# A nanobody against a DUF4326 protein, one step at a time

A histidine sits in a surface loop of our target, a DUF4326 domain-containing protein from Rhodobacterales. The site around it holds further histidines, a helix rich in aspartates and some nonpolar side chains. Our binder is a nanobody.

Target: MTPRRIHWTRFEGKLPAGAKSIARPSRWGNPFRIGDPHPDHGHPMTRDDVVDLFADWIGRPEQQALRSLARPALAGHDLACSCPDGARCHGDGWLALLAAPDDGA

Starting binder: QVQLQESGGGLVQSGGSLRLSCAASRNISSLRITGWYRQAPGNQRELVASIYSDGRIYYVDSVKGRFTISRDIAENTVYLQMNSLNPEDTAVYYCKGSEYLIFGSNNYWGKGTQVTVSS

Backbone model:
Amino acid sequence: MTPRRIHWTRFEGKLPAGAKSIARPSRWGNPFRIGDPHPDHGHPMTRDDVVDLFADWIGRPEQQALRSLARPALAGHDLACSCPDGARCHGDGWLALLAAPDDGA
Amino acid sequence: QVQLQESGGGLVQSGGSLRLSCAASRNISSLRITGWYRQAPGNQRELVASIYSDGRIYYVDSVKGRFTISRDIAENTVYLQMNSLNPEDTAVYYCKGSEYLIFGSNNYWGKGTQVTVSS
């Protein structure tokens, strides 16, 4: 089974077996919040903004340790967050990262 | 892969106007953000204005009311209309385009165009 991003909230009961939460307050959560001021431009951030910023941020050299921790913790698991089905989500970035070869080439 | 090329720089007297153009090698609406930066000698490159693919626009305070960013999607060009120029606006102006992938991002820069404002 190819890991997927799945929608889950507390109102849907226990986290599905084998899934890992990537929602706050976990360390896998998106540090950029919808509605917060954009770090460069000051306007309230949209979903597109926070996902774009996450995609850039998680790829930076400074996040290498976090990426290294994420692979054993998340690889092979469905990733759960509160984002609606079909909506863009920082989980899309995690899935893409975890599908790629660890040391490139 | 996106190539960006600026034009429209030059020498202008204080109070004057210039219009900068940034031509892109492919559809600019596919770039999430396009915008203008400037760098004066000895300073860091700083954001001047930007326009998002969804139409949102940002200006730094020092240029608000004087500069206008716009785009022509059919011509793949982003513009910066600069009015009421003063010597502190003297800099090399750079066009930047940003695209975001599912993981990672790409940033594209032009080579710059000189703007010089004489007193």

Residues are numbered sequentially along each chain, not by an antibody scheme. Every structure here, and every gain or loss, is a computed estimate rather than a measurement. Each step alters the current lead, initially the starting binder, and only an improvement is carried forward.

## Step 1: S50R+Y52Q+S105T

How would binding shift with S50R+Y52Q+S105T?

Prediction: It would likely weaken sharply. The binder's Tyr52 hydrogen-bonds to the target's His43, Ser50 grazes target His41, and Ser105 hydrogen-bonds to target Asp56. The variant has no reliable pose, so we cannot single out a culprit.

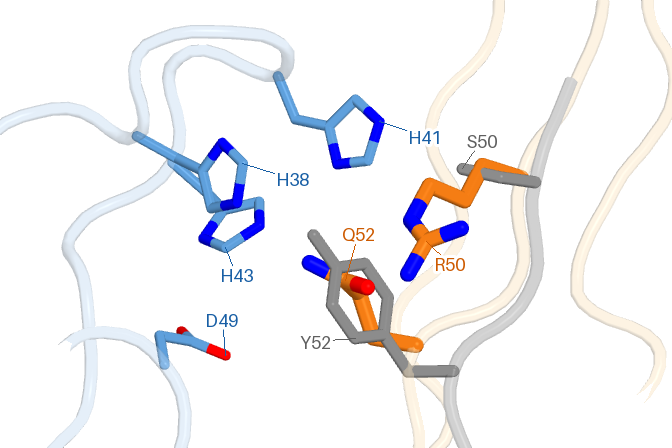
Y52Q and S50R overlaid on the earlier pose near His41 and His43, with old side chains gray, new ones orange and target residues blue. Dashes in these pictures mark polar contacts in a single prediction; some don't hold up in repeat predictions, and the text doesn't count them.

## Step 2: F103Y+G104F+N107T

What does F103Y+G104F+N107T do to binding?

Prediction: It impairs binding severely, leaving no dependable pose. In the lead's CDR3, Phe103 lies against the target's Ile58, Gly59, Arg67 and Leu97, Gly104 makes a backbone hydrogen bond with target Ala55, and Asn107 has no lasting contact. A ring replacing glycine may crowd that close approach.

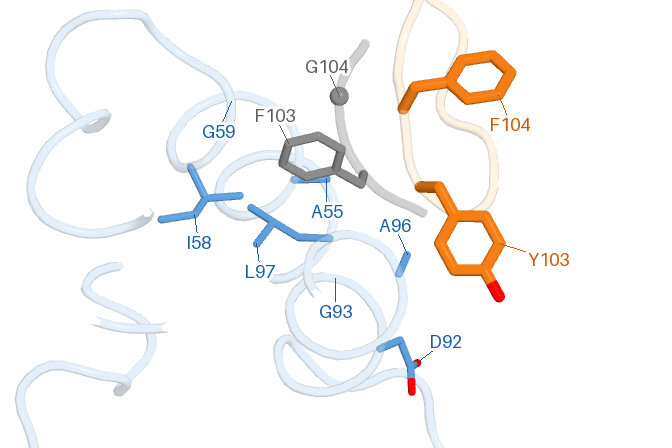
F103Y and G104F overlaid on the earlier pose near target Ala55, Ile58 and Leu97.

## Step 3: R56G+I102Y

Does the R56G+I102Y variant gain or lose affinity?

Prediction: It loses heavily, with no credible placement. Glycine cannot supply binder Arg56's salt bridge to target Asp49 or its hydrogen bond to His43. Tyrosine also adds bulk where Ile102 meets the target's Asp92 and Ala96. Either could be responsible.

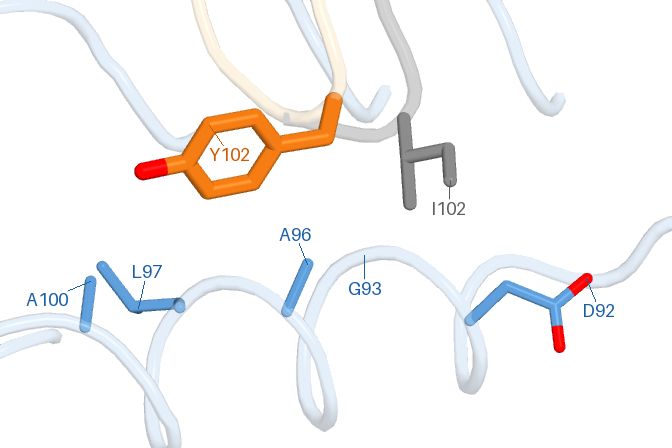
I102Y beside target Asp92, Gly93 and Ala96.

## Step 4: S30I+R32K

How would binding respond to S30I+R32K?

Prediction: It would probably strengthen, and this becomes the current lead. In CDR1, Arg32 forms a salt bridge with the target's Asp52; Lys32 bridges both Asp48 and Asp52, though it remains near the target's like-charged Arg88. Binder position 30 makes no steady contact either way. The added bridge is a plausible reason, but neither change is tested alone.

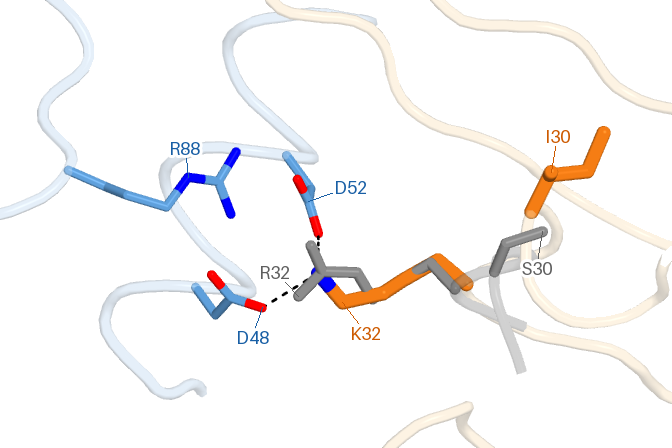
R32K and S30I with target Asp48, Asp52 and Arg88.

## Step 5: Y52G

What effect does Y52G have on binding?

Prediction: It impairs binding greatly. In the current lead, Tyr52 rests against and hydrogen-bonds to the target's His41 and His43, and glycine gives all that up. Binder Arg56 picks up contacts with His43 and the backbone of target Pro44, apparently a poor substitute for the hydroxyl-bearing ring.

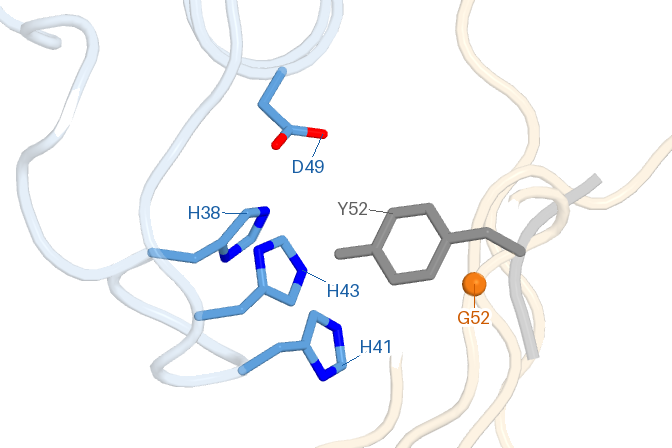
Y52G beside target His41 and His43.

## Step 6: F103V

Does affinity rise or fall with F103V?

Prediction: It rises, and we keep the change. Binder Val103 gives up phenylalanine's contacts with the target's Ile58, Gly59 and Arg67, retains Leu97 and adds Gly93. A compact nonpolar side chain may sit more comfortably against this helical surface, even though it reaches less of the target.

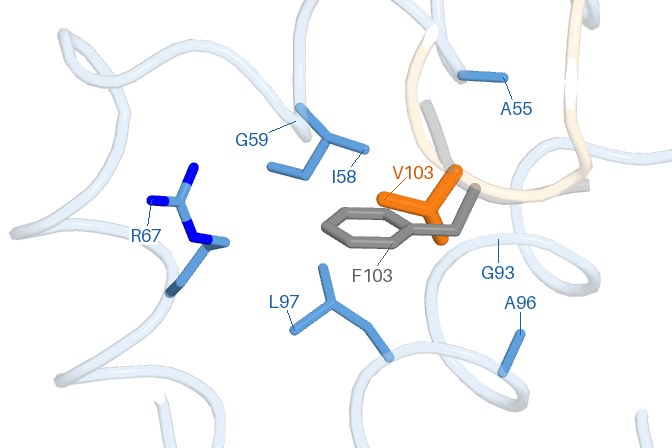
F103V among target Ile58, Gly59, Arg67, Gly93 and Leu97.

## Step 7: R56Y

How would binding shift with R56Y?

Prediction: It would likely weaken a great deal. The new tyrosine leans on the target's His43 but cannot replace arginine's salt bridge to Asp49. Binder Lys32 also loses target Asp48, and Ile102 loses Ala96. The positive charge seems to help hold the wider interface in place.

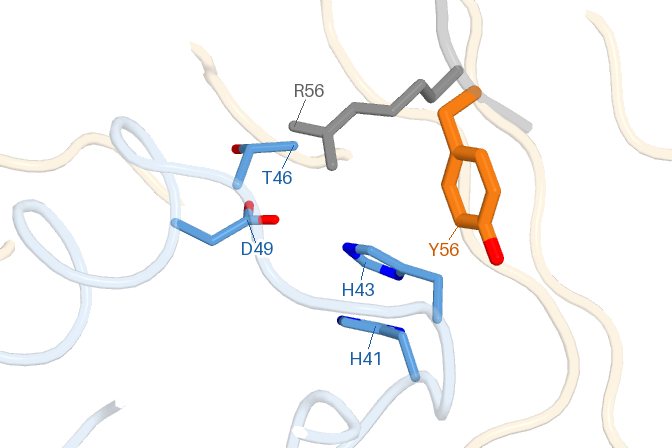
R56Y near target His43 and Asp49.

## Step 8: Y100K+S105D

What does Y100K+S105D do to binding?

Prediction: It impairs binding badly, and the pose becomes uncertain. Binder Tyr100 lies across the target's Asp52 and Asp56, while Ser105 hydrogen-bonds to Asp56. Lysine offers a complementary charge but removes the ring, and the new aspartate could repel its target neighbour.

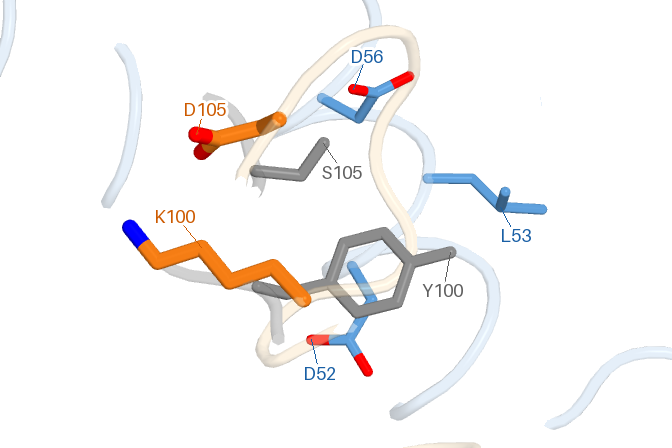
Y100K and S105D overlaid on the earlier pose near target Asp52 and Asp56.

## Step 9: Y100D+G104R

Does the Y100D+G104R variant gain or lose affinity?

Prediction: It loses substantially, and no trustworthy pose emerges. Aspartate would bring negative charge to the target's Asp52 and Asp56, while arginine adds a long side chain where binder Gly104 meets the backbone of Ala55. Repulsion and crowding are both possible.

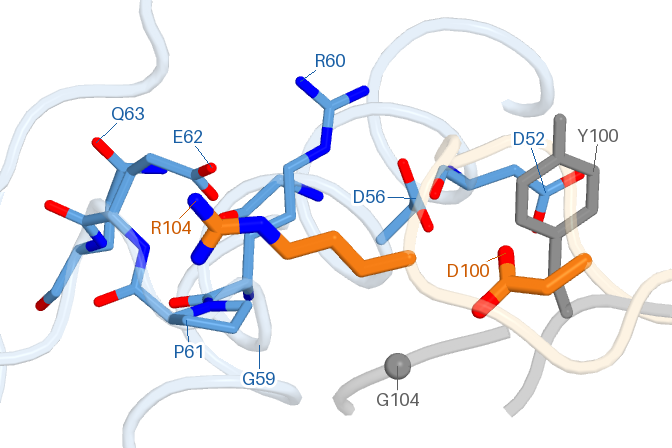
Y100D and G104R overlaid on the earlier pose near target Asp52, Asp56 and Gly59.

## Step 10: E99R

How would binding respond to E99R?

Prediction: It would probably weaken drastically, with no settled pose. Binder Glu99 has no steady contact with the target, so the contacts do not explain this result.

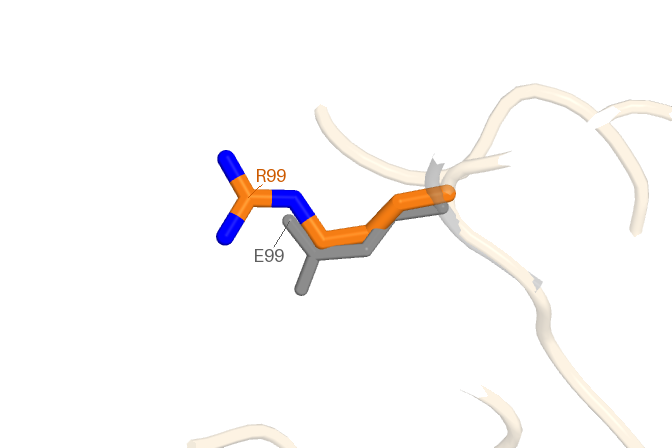
E99R overlaid on the earlier pose, with no target residue close enough to draw.

## Step 11: G104N+S105G

What effect does G104N+S105G have on binding?

Prediction: It impairs binding severely, and the binder cannot be placed reliably. Removing Ser105's hydroxyl removes its means of bonding to target Asp56. Asparagine may also disturb the backbone shape that lets Gly104 pair with target Ala55.

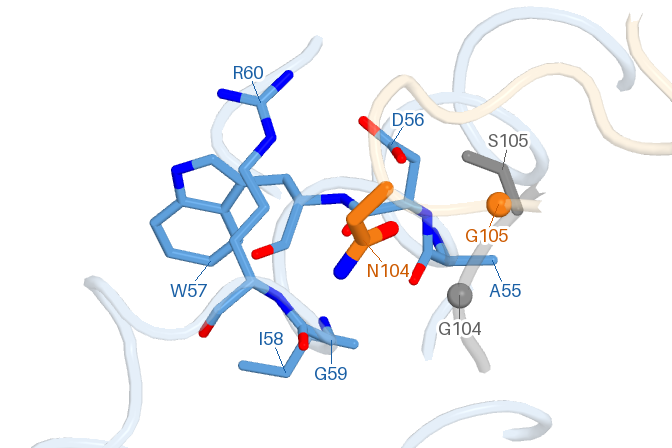
G104N and S105G overlaid on the earlier pose near target Ala55 and Asp56.

## Step 12: Y100E+I102P+V103A

Does affinity rise or fall with Y100E+I102P+V103A?

Prediction: It falls steeply, without a convincing pose. Glutamate replaces the ring beside the target's aspartates, proline constrains the loop where Ile102 touches target Ala96, and alanine trims the side chain that meets target Gly93 and Leu97. We cannot separate their effects.

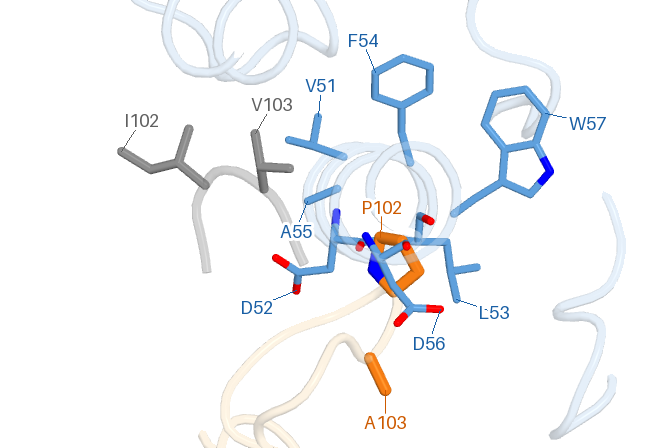
I102P and V103A overlaid on the earlier pose near target Asp52, Ala55 and Asp56.

## Step 13: S98T+E99R+I102L

How would binding shift with S98T+E99R+I102L?

Prediction: It would probably strengthen, and all three changes enter the current lead. Binder Leu102 touches target Ala96 just as isoleucine does, and positions 98 and 99 make no steady contact before or after, so the contacts leave the gain unexplained. Notice that E99R fared very poorly alone: its effect seems to depend on its neighbours.

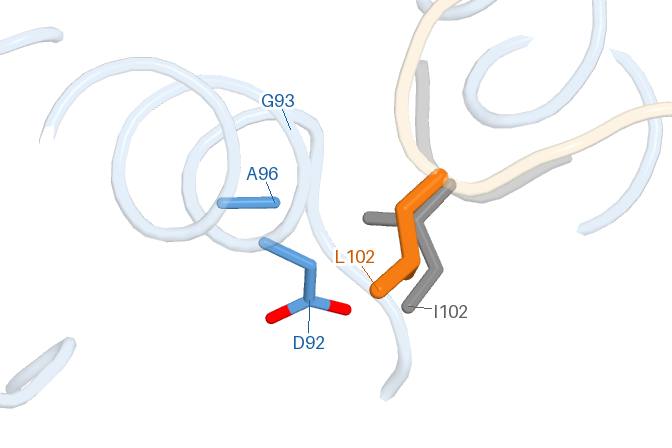
I102L beside target Asp92, Gly93 and Ala96.

## Step 14: I33Y+Y52T

What does I33Y+Y52T do to binding?

Prediction: It impairs binding. Binder Ile33 touches only the target's His41, whereas Tyr33 rests on His41 and His43 and hydrogen-bonds to His38 and His43. But Thr52 merely brushes His43, and Lys32 trades target Asp48 for Asp49. The new tyrosine apparently does not make up for the old one.

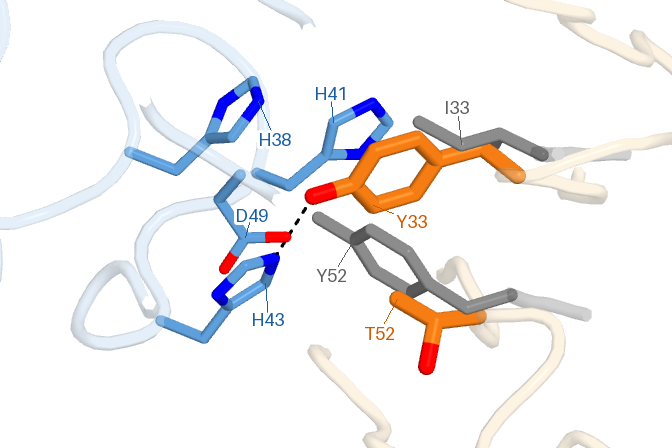
I33Y and Y52T among target His38, His41 and His43.

## Step 15: S50T

Does the S50T variant gain or lose affinity?

Prediction: It loses heavily. In the current lead, Ser50 hydrogen-bonds to the target's His41; threonine touches His41 and His43 without that bond. The binder's Tyr52 and Tyr58 both lose His41, and its Asp54 comes near the like-charged target Asp48. One extra methyl group seems enough to upset this snug arrangement.

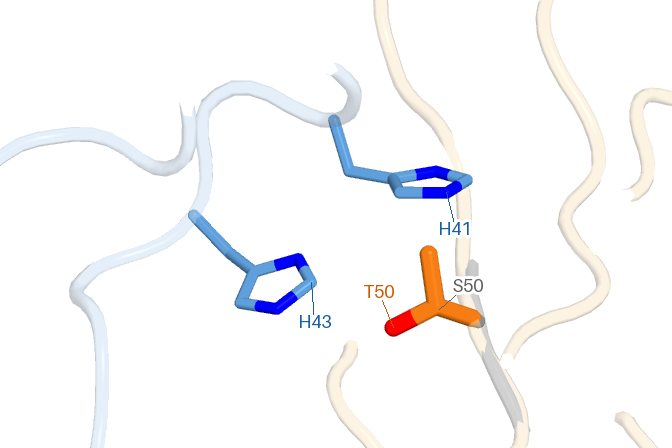
S50T near target His41 and His43, with the old binder laid onto the new pose.

## Step 16: Y100L

How would binding respond to Y100L?

Prediction: It would likely weaken sharply. Leucine keeps contact with the target's Asp52 but not Asp56. Elsewhere, binder Tyr52 and Tyr58 no longer rest on His41, and Val103 trades target Gly93 for Ala96. Tyrosine's broad ring may steady the whole pose by spanning both aspartates.

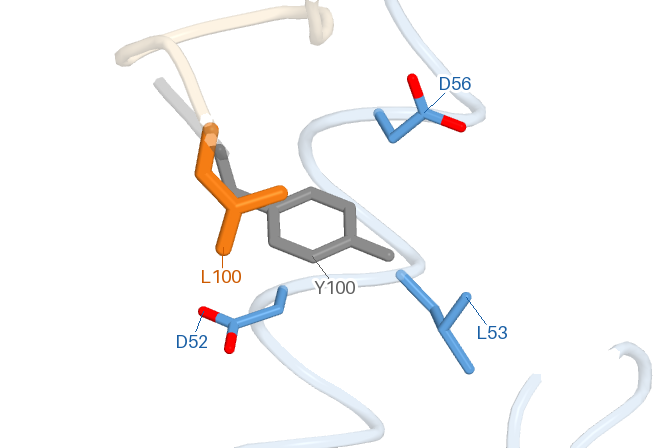
Y100L beside target Asp52 and Asp56.

## Step 17: R56D

What effect does R56D have on binding?

Prediction: It impairs binding greatly, leaving no dependable pose. The binder's salt bridge to target Asp49 would give way to facing negative charges. This fits the losses seen with glycine and tyrosine here.

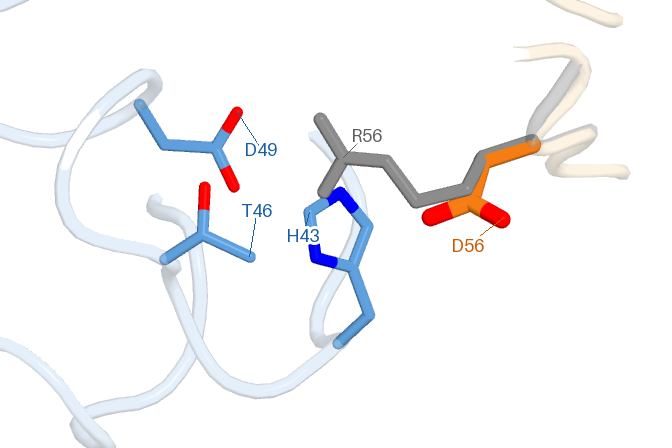
R56D overlaid on the earlier pose near target His43 and Asp49.

## Step 18: S50Y+Y52F+L101I

Does affinity rise or fall with S50Y+Y52F+L101I?

Prediction: It falls steeply, and the pose is unresolved. Tyrosine may crowd the spot where Ser50 bonds to target His41, and phenylalanine lacks Tyr52's hydroxyl. Binder Leu101 only skims target Ala55, though its change cannot be cleared of blame.

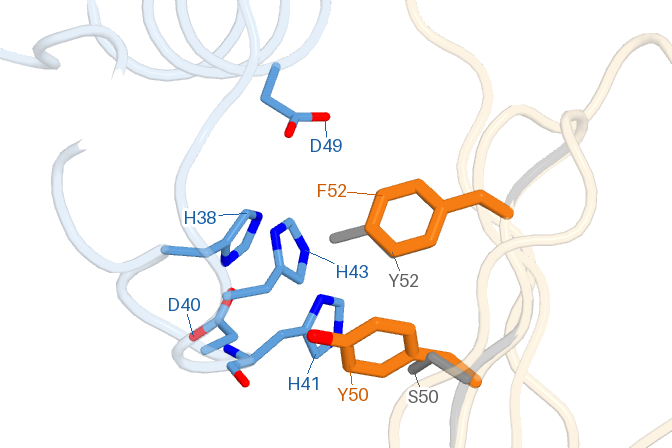
Y52F and S50Y overlaid on the earlier pose near target His41 and His43.

## What this target wants

The best design comes from step 13 and carries S30I+R32K+S98T+E99R+I102L+F103V. It is predicted to bind far better than the start, with a confidently modelled interface.

Final binder: QVQLQESGGGLVQSGGSLRLSCAASRNISILKITGWYRQAPGNQRELVASIYSDGRIYYVDSVKGRFTISRDIAENTVYLQMNSLNPEDTAVYYCKGTRYLLVGSNNYWGKGTQVTVSS

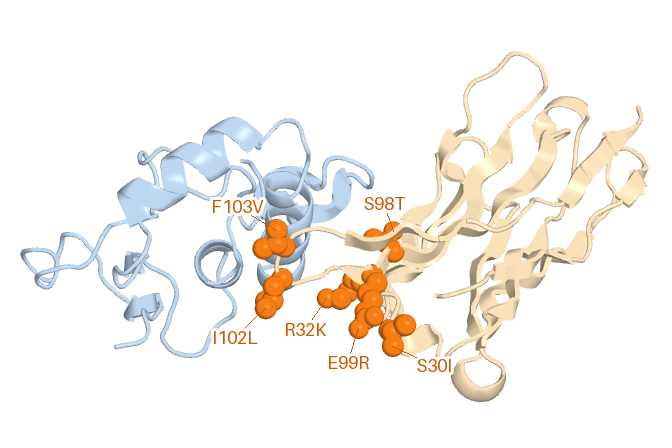
The final complex, with the target pale blue, the binder pale orange and changed side chains as orange spheres.

Around the target's His41 and His43, the predictions favor a small hydroxyl at binder position 50 and tyrosine at 52, with Ile33 and Tyr58 also against His41. For the target's Asp48, Asp49 and Asp52, they favor positive partners, Lys32 and Arg56.

In CDR3, they favor Tyr100 across the target's Asp52 and Asp56, Gly104 against the Ala55 backbone and Ser105 bonding to Asp56, although the last two were changed only in combinations. Aliphatic Leu102 and Val103 suit the target's Gly93, Ala96 and Leu97.

The predictions argue against adding bulk at binder positions 50 or 104, replacing Tyr52 or Tyr100, removing Arg56's charge, or setting acidic side chains opposite the target's aspartates.